# Substitutions in a nanobody against the terminase small subunit

The starting design is a 122-residue nanobody that lays all three CDR loops across a helical surface of the terminase small subunit.

Target sequence: MSEVTELENQKDQYKELIATRDAIKRLESNPDFKKVIIDQYCIKECARYIGVAGDPAVSKEDRDLALEMGKAGQHLKRWLNVSIRMGDHAENELPELENAITEVQSQSGE

Starting nanobody: QVQLQESGGGSVQAGGSLKLSCAASGRTLSFYAIGWFRQAPGQDREFVATIGRRGGTYYADSVKGRFTISRDNAKNTGYLQMNSLKPEDTAVYYCAAGLLFLADGEAIIDYWGQGTQVTVSS

Folding the sequences together gives this model.
């Protein structure tokens, strides 16, 4: 794989990260997504499961399952946050990547 | 097809220093961000430091001020200078190269090195 081909592949990957970030931001501006997915599921329902996980009247098996259920919302929130930050990083770095492509192409052409 | 080879590991007394190297072959490291990770026995692998293609650096809080990451693109090599070493720094240290690294260690990693052992005795 040539150096130019590798850098162009990285540019395509950066563009995909930016598009994913933009799509997540569109979801987060939707009141139903914010209410149902973030507030109701990730926060409220998962907090209810954590309450079950800490209840000594509940069997150990059901407490262990509830603990895993309570983690689910945080995993989703983390993935959304990381995906936005990766898109922001890619957007910030894209000009330097484009400069690197131009530089390598100039060296090849000479 | 990039192969990463760590070197410079070994044993030192607490308070000592080591410098790890990460030499690349196959393709130039200049196209990649470089990261260092470490893993102690029975622990999850943890982020140590990263340096971007433009030289921007980030460090885990546990090593900030003691470790310095750098790169020499002409030698196709990344470095981790480790000063004021503590017994809790004992781990296998891994070099990684990839598309990007975030400041908290989240990353898109394309290549991993084999690892080099660092042992710090009290």
């Amino acid at each position: 794989m040539s150096e130019v081909t590798e850098l162009e592949n990285q540019k395509d990957q950066y563009k995909e990260l930016i598009a994913t970030r933009d799509a997540i931001k569109r979801l987060e501006s939707n009141p139903d997504f914010k209410k149902v997915i973030i507030d109701q599921y990730c926060i409220k329902e998962c907090a209810r499961y954590i309450g079950v996980a800490g209840d000594p009247a509940v069997s150990k098996e059901d407490r262990d399952l509830a603990l895993e259920m309570g983690k689910a919302g945080q995993h989703l929130k983390r993935w959304l946050n990381v995906s936005i930050r990766m898109g922001d990083h890619a957007e910030n770095e894209l000009p330097e990547l484009e400069n690197a492509i131009t530089e390598v192409q100039s060296q090849s052409g000479e | 097809q990039v192969q990463l080879q760590e070197s410079g590991g070994g044993s030192v007394q607490a308070g000592g220093s080591l410098k790890l190297s990460c030499a690349a072959s196959g393709r130039t490291l200049s196209f990649y961000a470089i990261g260092w990770f470490r893993q102690a026995p029975g622990q999850d692998r943890e982020f140590v430091a990263t340096i971007g293609r433009r030289g921007g650096t980030y460090y885990a809080d546990s090593v900030k001020g003691r470790f310095t990451i750098s790169r020499d693109n002409a030698k196709n090599t990344g470095y981790l200078q480790m000063n004021s070493l503590k017994p809790e720094d004992t781990a296998v240290y891994y070099c990684a190269a990839g598309l990007l690294f975030l400041a908290d260690g989240e990353a898109i990693i394309d290549y991993w090195g084999q690892g080099t052992q660092v042992t710090v005795s009290s």

Every structure and outcome here comes from computational prediction, not measurement. Numbering is sequential along each chain and follows no antibody scheme.

CDR1 sits near the target's N-terminus, around E3, E6 and L7. In CDR2, R53 hydrogen-bonds to target Q10 and Y14, while R54 pairs with target E93. CDR3 sets aliphatic side chains against target Y14, L17, M86 and H89, and acidic ones against target R78 and R85. Each round starts from the working design, the best so far.

## Round 1: R27I, L99Y, F101V, D104S

Binder R27 contacts target M1 and E6, L99 rests on target Q10, Q13 and Y14, F101 grazes target H89, and D104 pairs with target R78 and R85.

Judged against the working design, the variant's predicted hold is far looser. It cannot be placed reliably. Removing charges from both ends of the interface may contribute, as may crowding by the tyrosine.

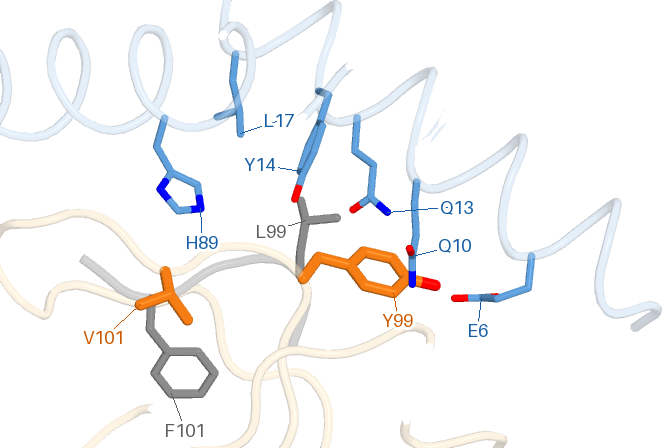
L99Y and F101V overlaid on the earlier pose near target Q10, Y14 and H89, with old side chains gray, new ones orange and target residues blue. Each close-up shows one of several predicted models, with close polar atoms joined by dashes; the description keeps to bonds found in a majority of the models.

## Round 2: F31H, Y32F, R53S, L102F

Binder F31 lies against target E3, L7 and V104, and L102 against target R85, M86 and H89. Binder Y32 hydrogen-bonds to target E6, and R53 to target Q10 and Y14.

Upon these substitutions, the complex is predicted to form far less readily. No dependable pose emerges. Losing the hydrogen-bonding hydroxyl and guanidinium groups is one plausible cause.

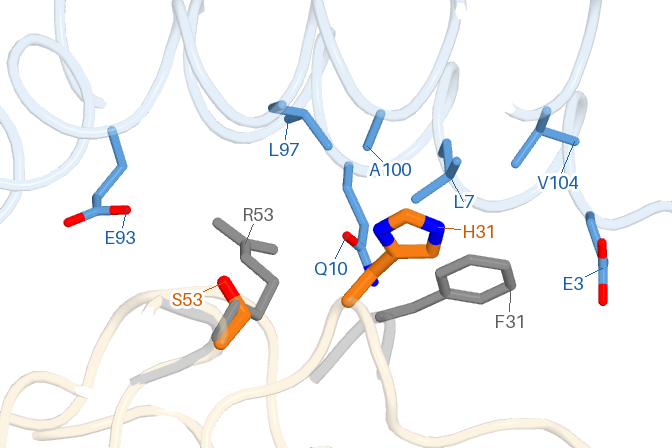
F31H and R53S overlaid on the earlier pose near target E3, L7, Q10 and L97.

## Round 3: F31Y, Y32D, R54P, L102I

Binder F31, Y32 and L102 start with those same contacts, and R54 forms a salt bridge with target E93.

Carrying these changes, the nanobody is expected to bind far more weakly. Its position is uncertain. Aspartate may be repelled by target E6, and proline may distort CDR2.

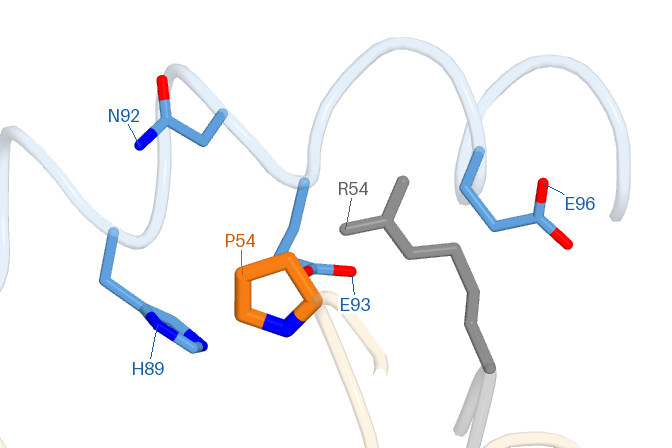
R54P overlaid on the earlier pose beside target E93 and E96.

## Round 4: T28A, F31L, R54G, A107G

Binder T28 and A107 only brush target E3 and M86, respectively. Binder F31 covers target E3, L7 and V104, and R54 pairs with target E93.

Once these substitutions are made, the modelled interaction is strengthened, and the variant becomes the working design. Binder L31 fits against target E3, E6 and L7, keeping the backbone hydrogen bond to Q10. The bridge to target E93 goes, as does binder Y32's hydrogen bond, but binder R53 gains a salt bridge with target E96. Glycine may give its neighbour room to reach this acid, though no single change can take the credit.

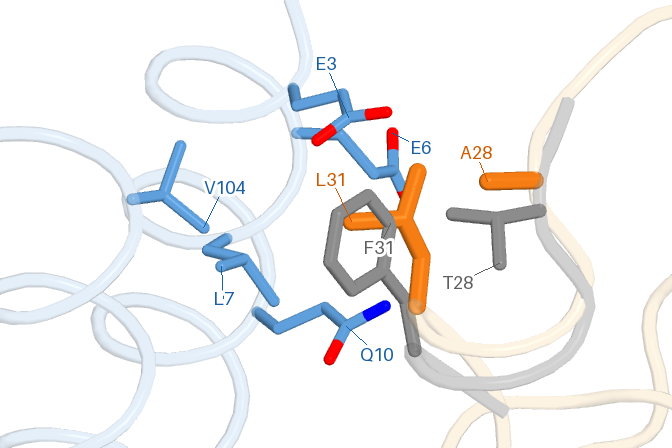
F31L and T28A beside target E3, E6, L7 and Q10.

## Round 5: Y32T, D104W

Binder Y32 now leans on target E6, and D104 pairs with target R85.

Relative to the working design, the computed grip is far looser. No trustworthy placement results. Threonine may fall short of target E6, while tryptophan brings bulk with no charge to complement the arginine.

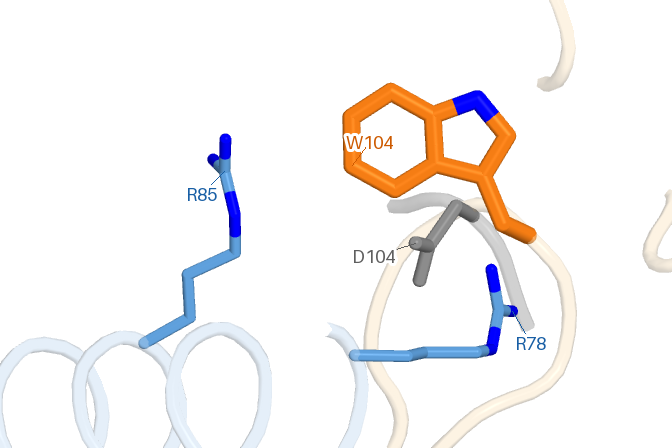
D104W beside target R78 and R85.

## Round 6: Y32N, G54L, L99T, D104Y

Binder Y32 meets target E6, G54 skims target E96, L99 covers target Q10, Q13 and Y14, and D104 bridges to target R85.

With these changes, the complex is expected to form much less readily. The pose is unresolved, but smaller polar residues at 32 and 99 probably bury less surface, and tyrosine cannot replace a salt bridge.

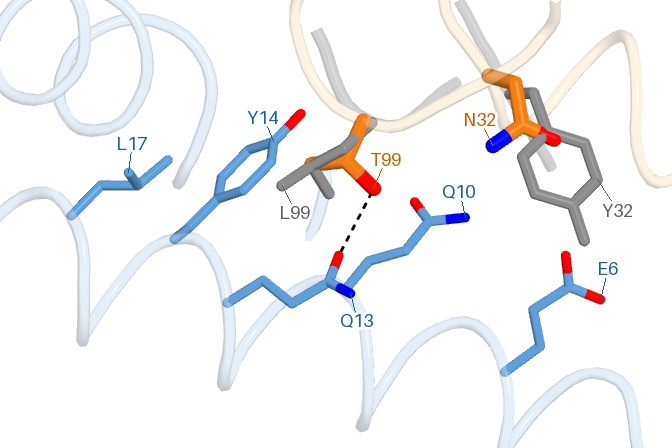
L99T and Y32N near target E6, Q10, Q13 and Y14.

## Round 7: R27Y, L100S, L102W, D104E

Binder R27 and D104 pair with target E6 and R85, respectively. Binder L100 and L102 share target H89, with the latter also reaching target R85 and M86.

This variant is predicted to be a far weaker binder than the working design. Its contacts cannot be assigned. Making one leucine small and polar and the other very large could spoil CDR3's fit, even with an acid retained at 104.

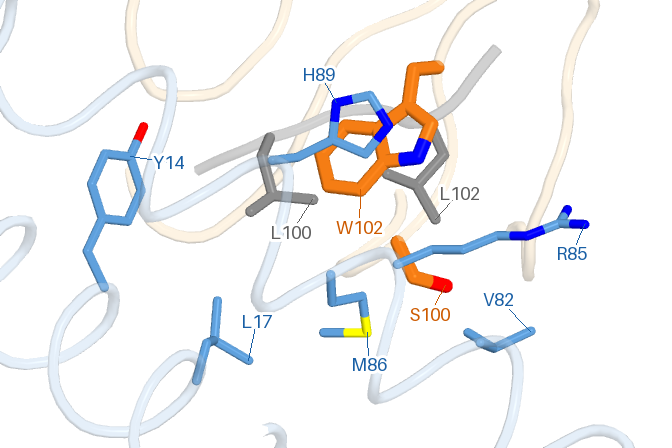
L102W and L100S near target R85, M86 and H89.

## Round 8: Y32H, R53K, G54Q, I108S

Binder Y32 touches target E6, R53 bonds with target Q10, Y14 and E96, G54 grazes target E96, and I108 nestles against target L17 and M86.

Once these are made, the predicted interaction is severely undermined. Binder K53 keeps the hydrogen bonds but lacks the salt bridge, while H32, Q54 and S108 make only glancing contacts. Lost charge pairing and thinner hydrophobic cover are both plausible causes.

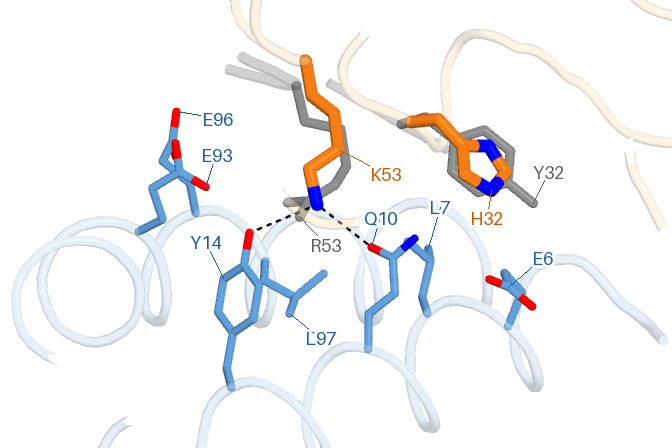
R53K and Y32H near target E6, Q10, Y14 and E96.

## Round 9: I34V, F101I

Binder I34 has no consistent contact with the target, and F101 only brushes target H89.

Judged against the working design, the predicted hold is firmer, and both substitutions are carried forward. Binder V34 remains off the interface and I101 remains marginal, so the contacts do not explain the gain. An effect on loop shape is possible.

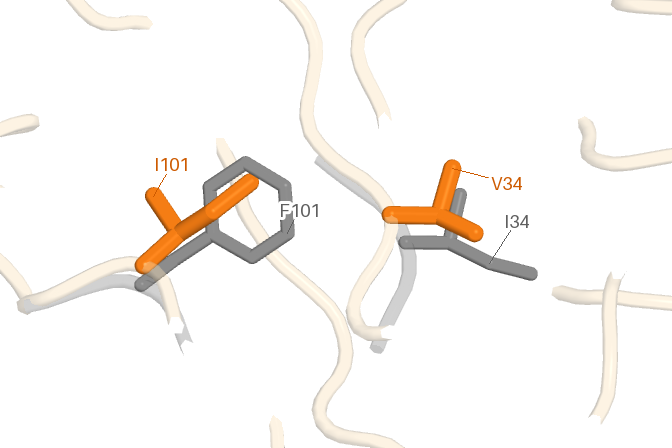
F101I and I34V, with no target residue near enough to draw.

## Round 10: L31F, G54R

Both substitutions restore starting residues. Binder L31 lies against target E3, E6 and L7, and G54 skims target E96.

Upon this reversal, the modelled complex forms less readily. Binder F31 lacks the contact with target L7. Binder R54 recovers its bridge to target E93, but R53 loses its own to target E96. Leucine may fit better, or that exchange of salt bridges may be unfavorable.

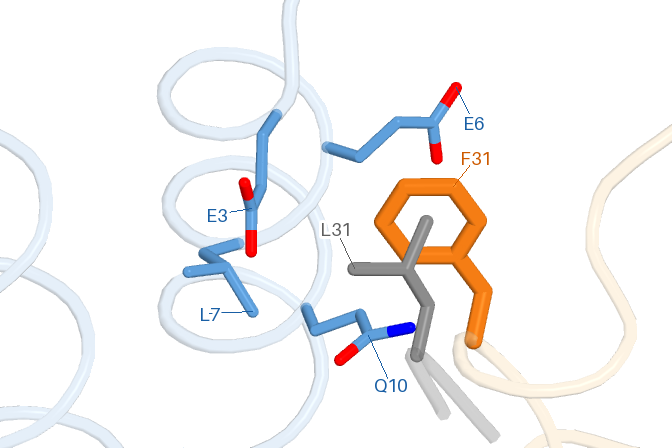
L31F beside target E3, E6, L7 and Q10.

## Round 11: A28T, V34I, L100V, I101F

Binder A28 and V34 make no lasting target contact, L100 rests on target M86 and H89, and I101 grazes target H89.

Carrying these changes, the nanobody is expected to bind more weakly. Binder T28 meets target E3, I34 stays clear and F101 stays marginal, while the shorter V100 loses target M86. The set also undoes round 9, so valine cannot take all the blame.

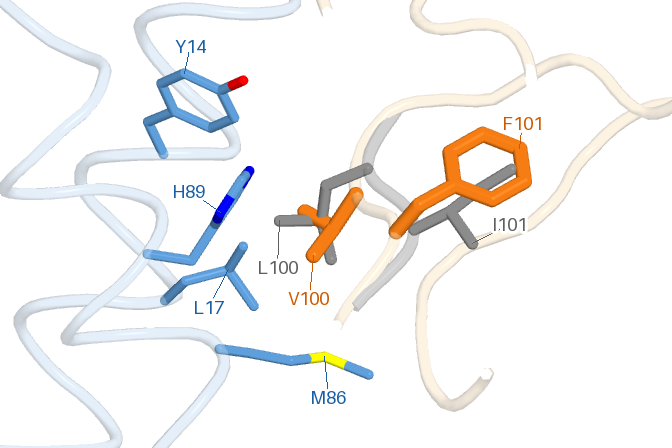
L100V and I101F near target Y14, M86 and H89.

## Round 12: R27Q, Y32R, L100F, G107Y

Binder R27 and Y32 both engage target E6, L100 covers target M86 and H89, and G107 brushes target M86.

With these in place, the computed interaction is greatly weakened. No clear pose emerges. Arginine at 32 may not replace the charge lost at 27, and the new rings may crowd CDR3.

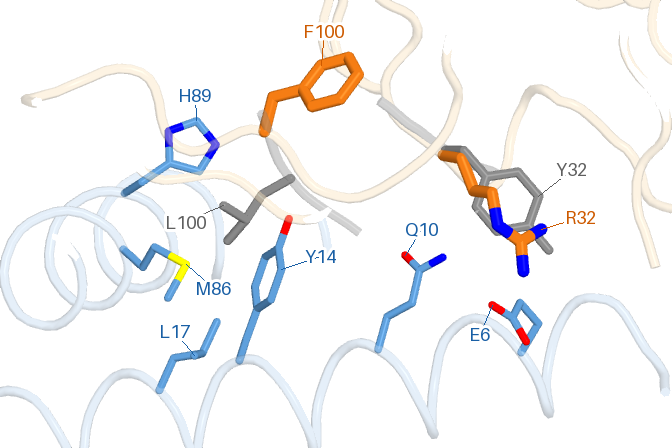
L100F and Y32R overlaid on the earlier pose near target E6, M86 and H89.

## Round 13: Y32W, L99F, D104N, I108V

Binder Y32 contacts target E6, L99 covers target Q10, Q13 and Y14, D104 pairs with target R85, and I108 meets target L17 and M86.

Compared with the working design, the predicted hold is far looser. Placement is unreliable. Although each swap looks conservative, together they remove a charge and alter shapes that may fit closely.

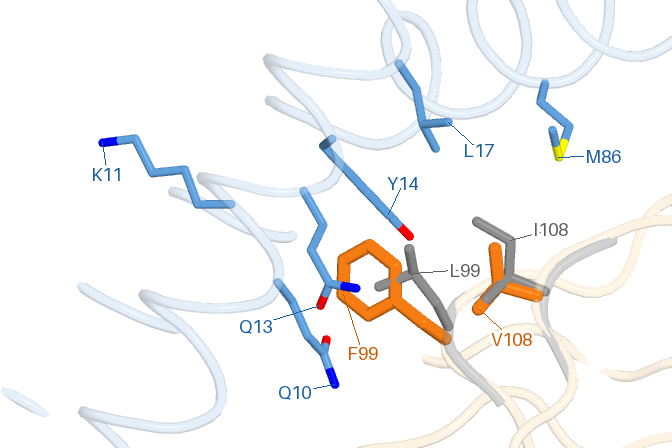
L99F and I108V overlaid on the earlier pose near target Q13, Y14, L17 and M86.

## Round 14: L31I, Y32F, G54T, L99V

Binder L31, Y32 and L99 line the target helix from E3 to Y14, and G54 skims target E96.

Upon these substitutions, the complex is predicted to form far less readily. Binder I31 keeps leucine's contacts, but F32 loses target E6 and V99 loses target Q13. Binder T54 settles against target E96, while L100 and the V99 backbone gain contacts with target Y14. These mixed changes do not readily explain so large a drop.

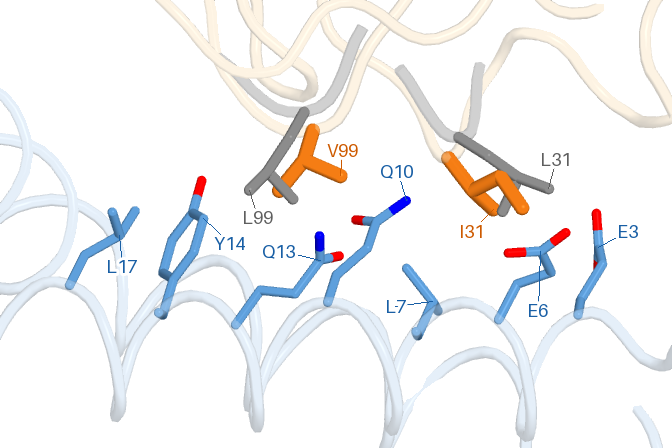
L31I and L99V along target E6, L7, Q10, Q13 and Y14.

## Round 15: L99N, L102F

Binder L99 lies on target Q10, Q13 and Y14, and L102 on target R85, M86 and H89.

With this pair, the nanobody is expected to be a far weaker binder. Binder F102 keeps the same partners, and N99, Y32 and G54 gain hydrogen bonds to target Q13, E6 and E96, respectively. However, binder L100 and I108 both lose target M86, with I108 now touching target Q13. Added hydrogen bonds apparently cannot offset disturbed hydrophobic packing.

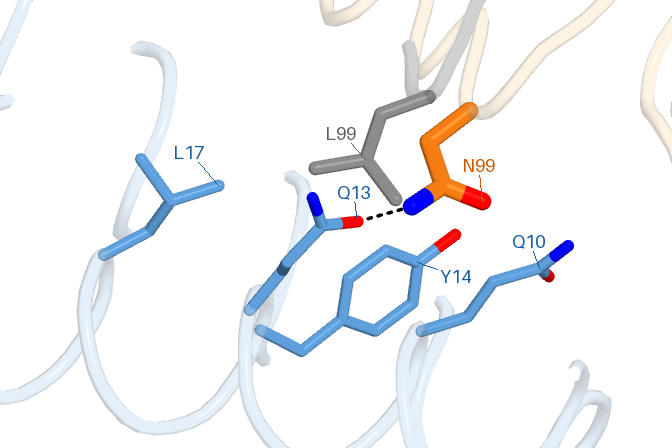
L99N beside target Q10, Q13, Y14 and L17.

## Round 16: L31R, R53K, L102Q, E106L

Binder L31 sits by target L7, and L102 by target M86. Binder R53 pairs with target E96, and E106 with target R78.

Once these are made, the modelled interaction is badly undermined. The nanobody adopts a different pose, in which Q102 grazes target R78 and the other new residues find no stable partner. The combined changes in charge and hydrophobicity probably unseat the original arrangement.

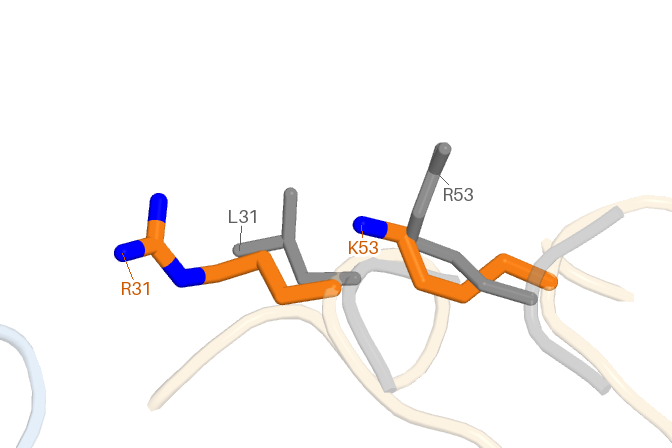
L31R and R53K, with the old binder overlaid on the new pose and no target residue near enough to draw.

## Round 17: A33P, G52S, G56K, A103P

None of binder A33, G52, G56 and A103 touches the target consistently.

Judged against the working design, the predicted hold is firmer, and all four substitutions are kept. Binder S52 and the G54 backbone hydrogen-bond to target E96, and K56 lies against it, although R53 gives up its salt bridge there. Binder P103 meets target H89, L100 reaches target Y14, and Y32 hydrogen-bonds to target E6. The gain may come from these contacts, from prolines stiffening the loops, or both.

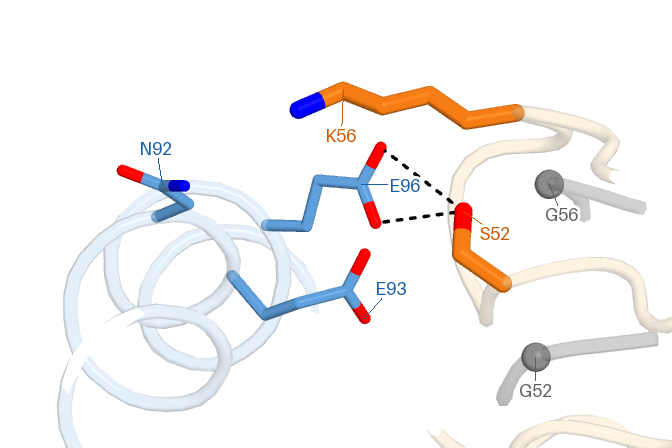
G52S and G56K beside target N92, E93 and E96.

## Round 18: Y32N, R53Q, G54D, L99I

Binder Y32 hydrogen-bonds to target E6, R53 to target Q10 and Y14, and the G54 backbone to target E96. Binder L99 covers target Q10, Q13 and Y14.

Upon these changes, the complex is expected to form far less readily. No reliable pose remains. Removing a positive charge and adding an acid near target E93 and E96 plausibly causes repulsion.

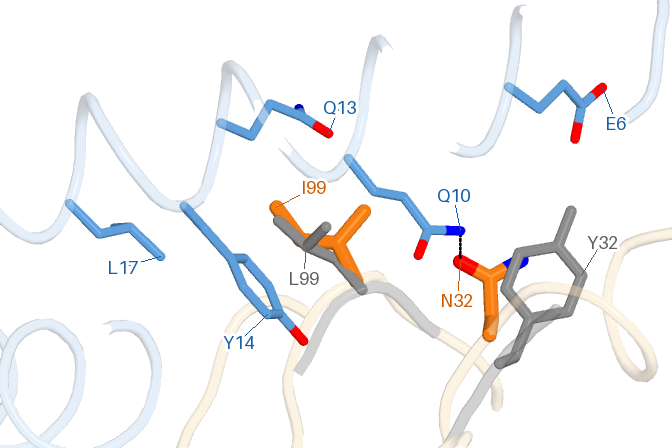
L99I and Y32N near target E6, Q10, Q13 and Y14.

## The resulting design and what the target favors

The best design is the round 17 variant, predicted to bind far better than the start. It carries T28A, F31L, A33P, I34V, G52S, R54G, G56K, F101I, A103P and A107G.

Final sequence: QVQLQESGGGSVQAGGSLKLSCAASGRALSLYPVGWFRQAPGQDREFVATISRGGKTYYADSVKGRFTISRDNAKNTGYLQMNSLKPEDTAVYYCAAGLLILPDGEGIIDYWGQGTQVTVSS

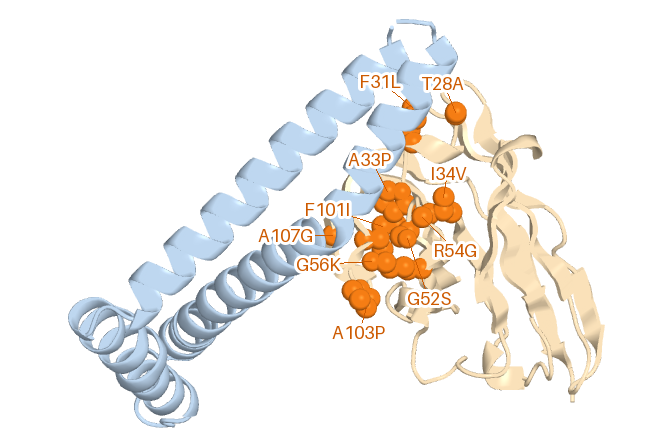
The whole final complex, with the target pale blue, the binder pale orange and side chains that differ from the start as orange spheres.

Because substitutions come in groups, preferences at individual positions are inferences. The predictions favor an aliphatic centre, with binder L99, L100, L102 and I108 covering target Y14, L17, M86 and H89, and binder L31 against target L7. Around it, they favor complementary polar groups: binder R27 and Y32 at target E6, D104 at target R85, and E106 at target R78. In CDR2, they favor R53 bonding to target Q10 and Y14, with small S52 and G54 and basic K56 gathered around target E96.

The predicted gains come from sets that mostly change peripheral or lightly engaged positions. The predictions argue against sets that put aromatic, polar or shorter side chains into the aliphatic centre, replace binder Y32, R53 or D104, or bring acids near target E6 and E96.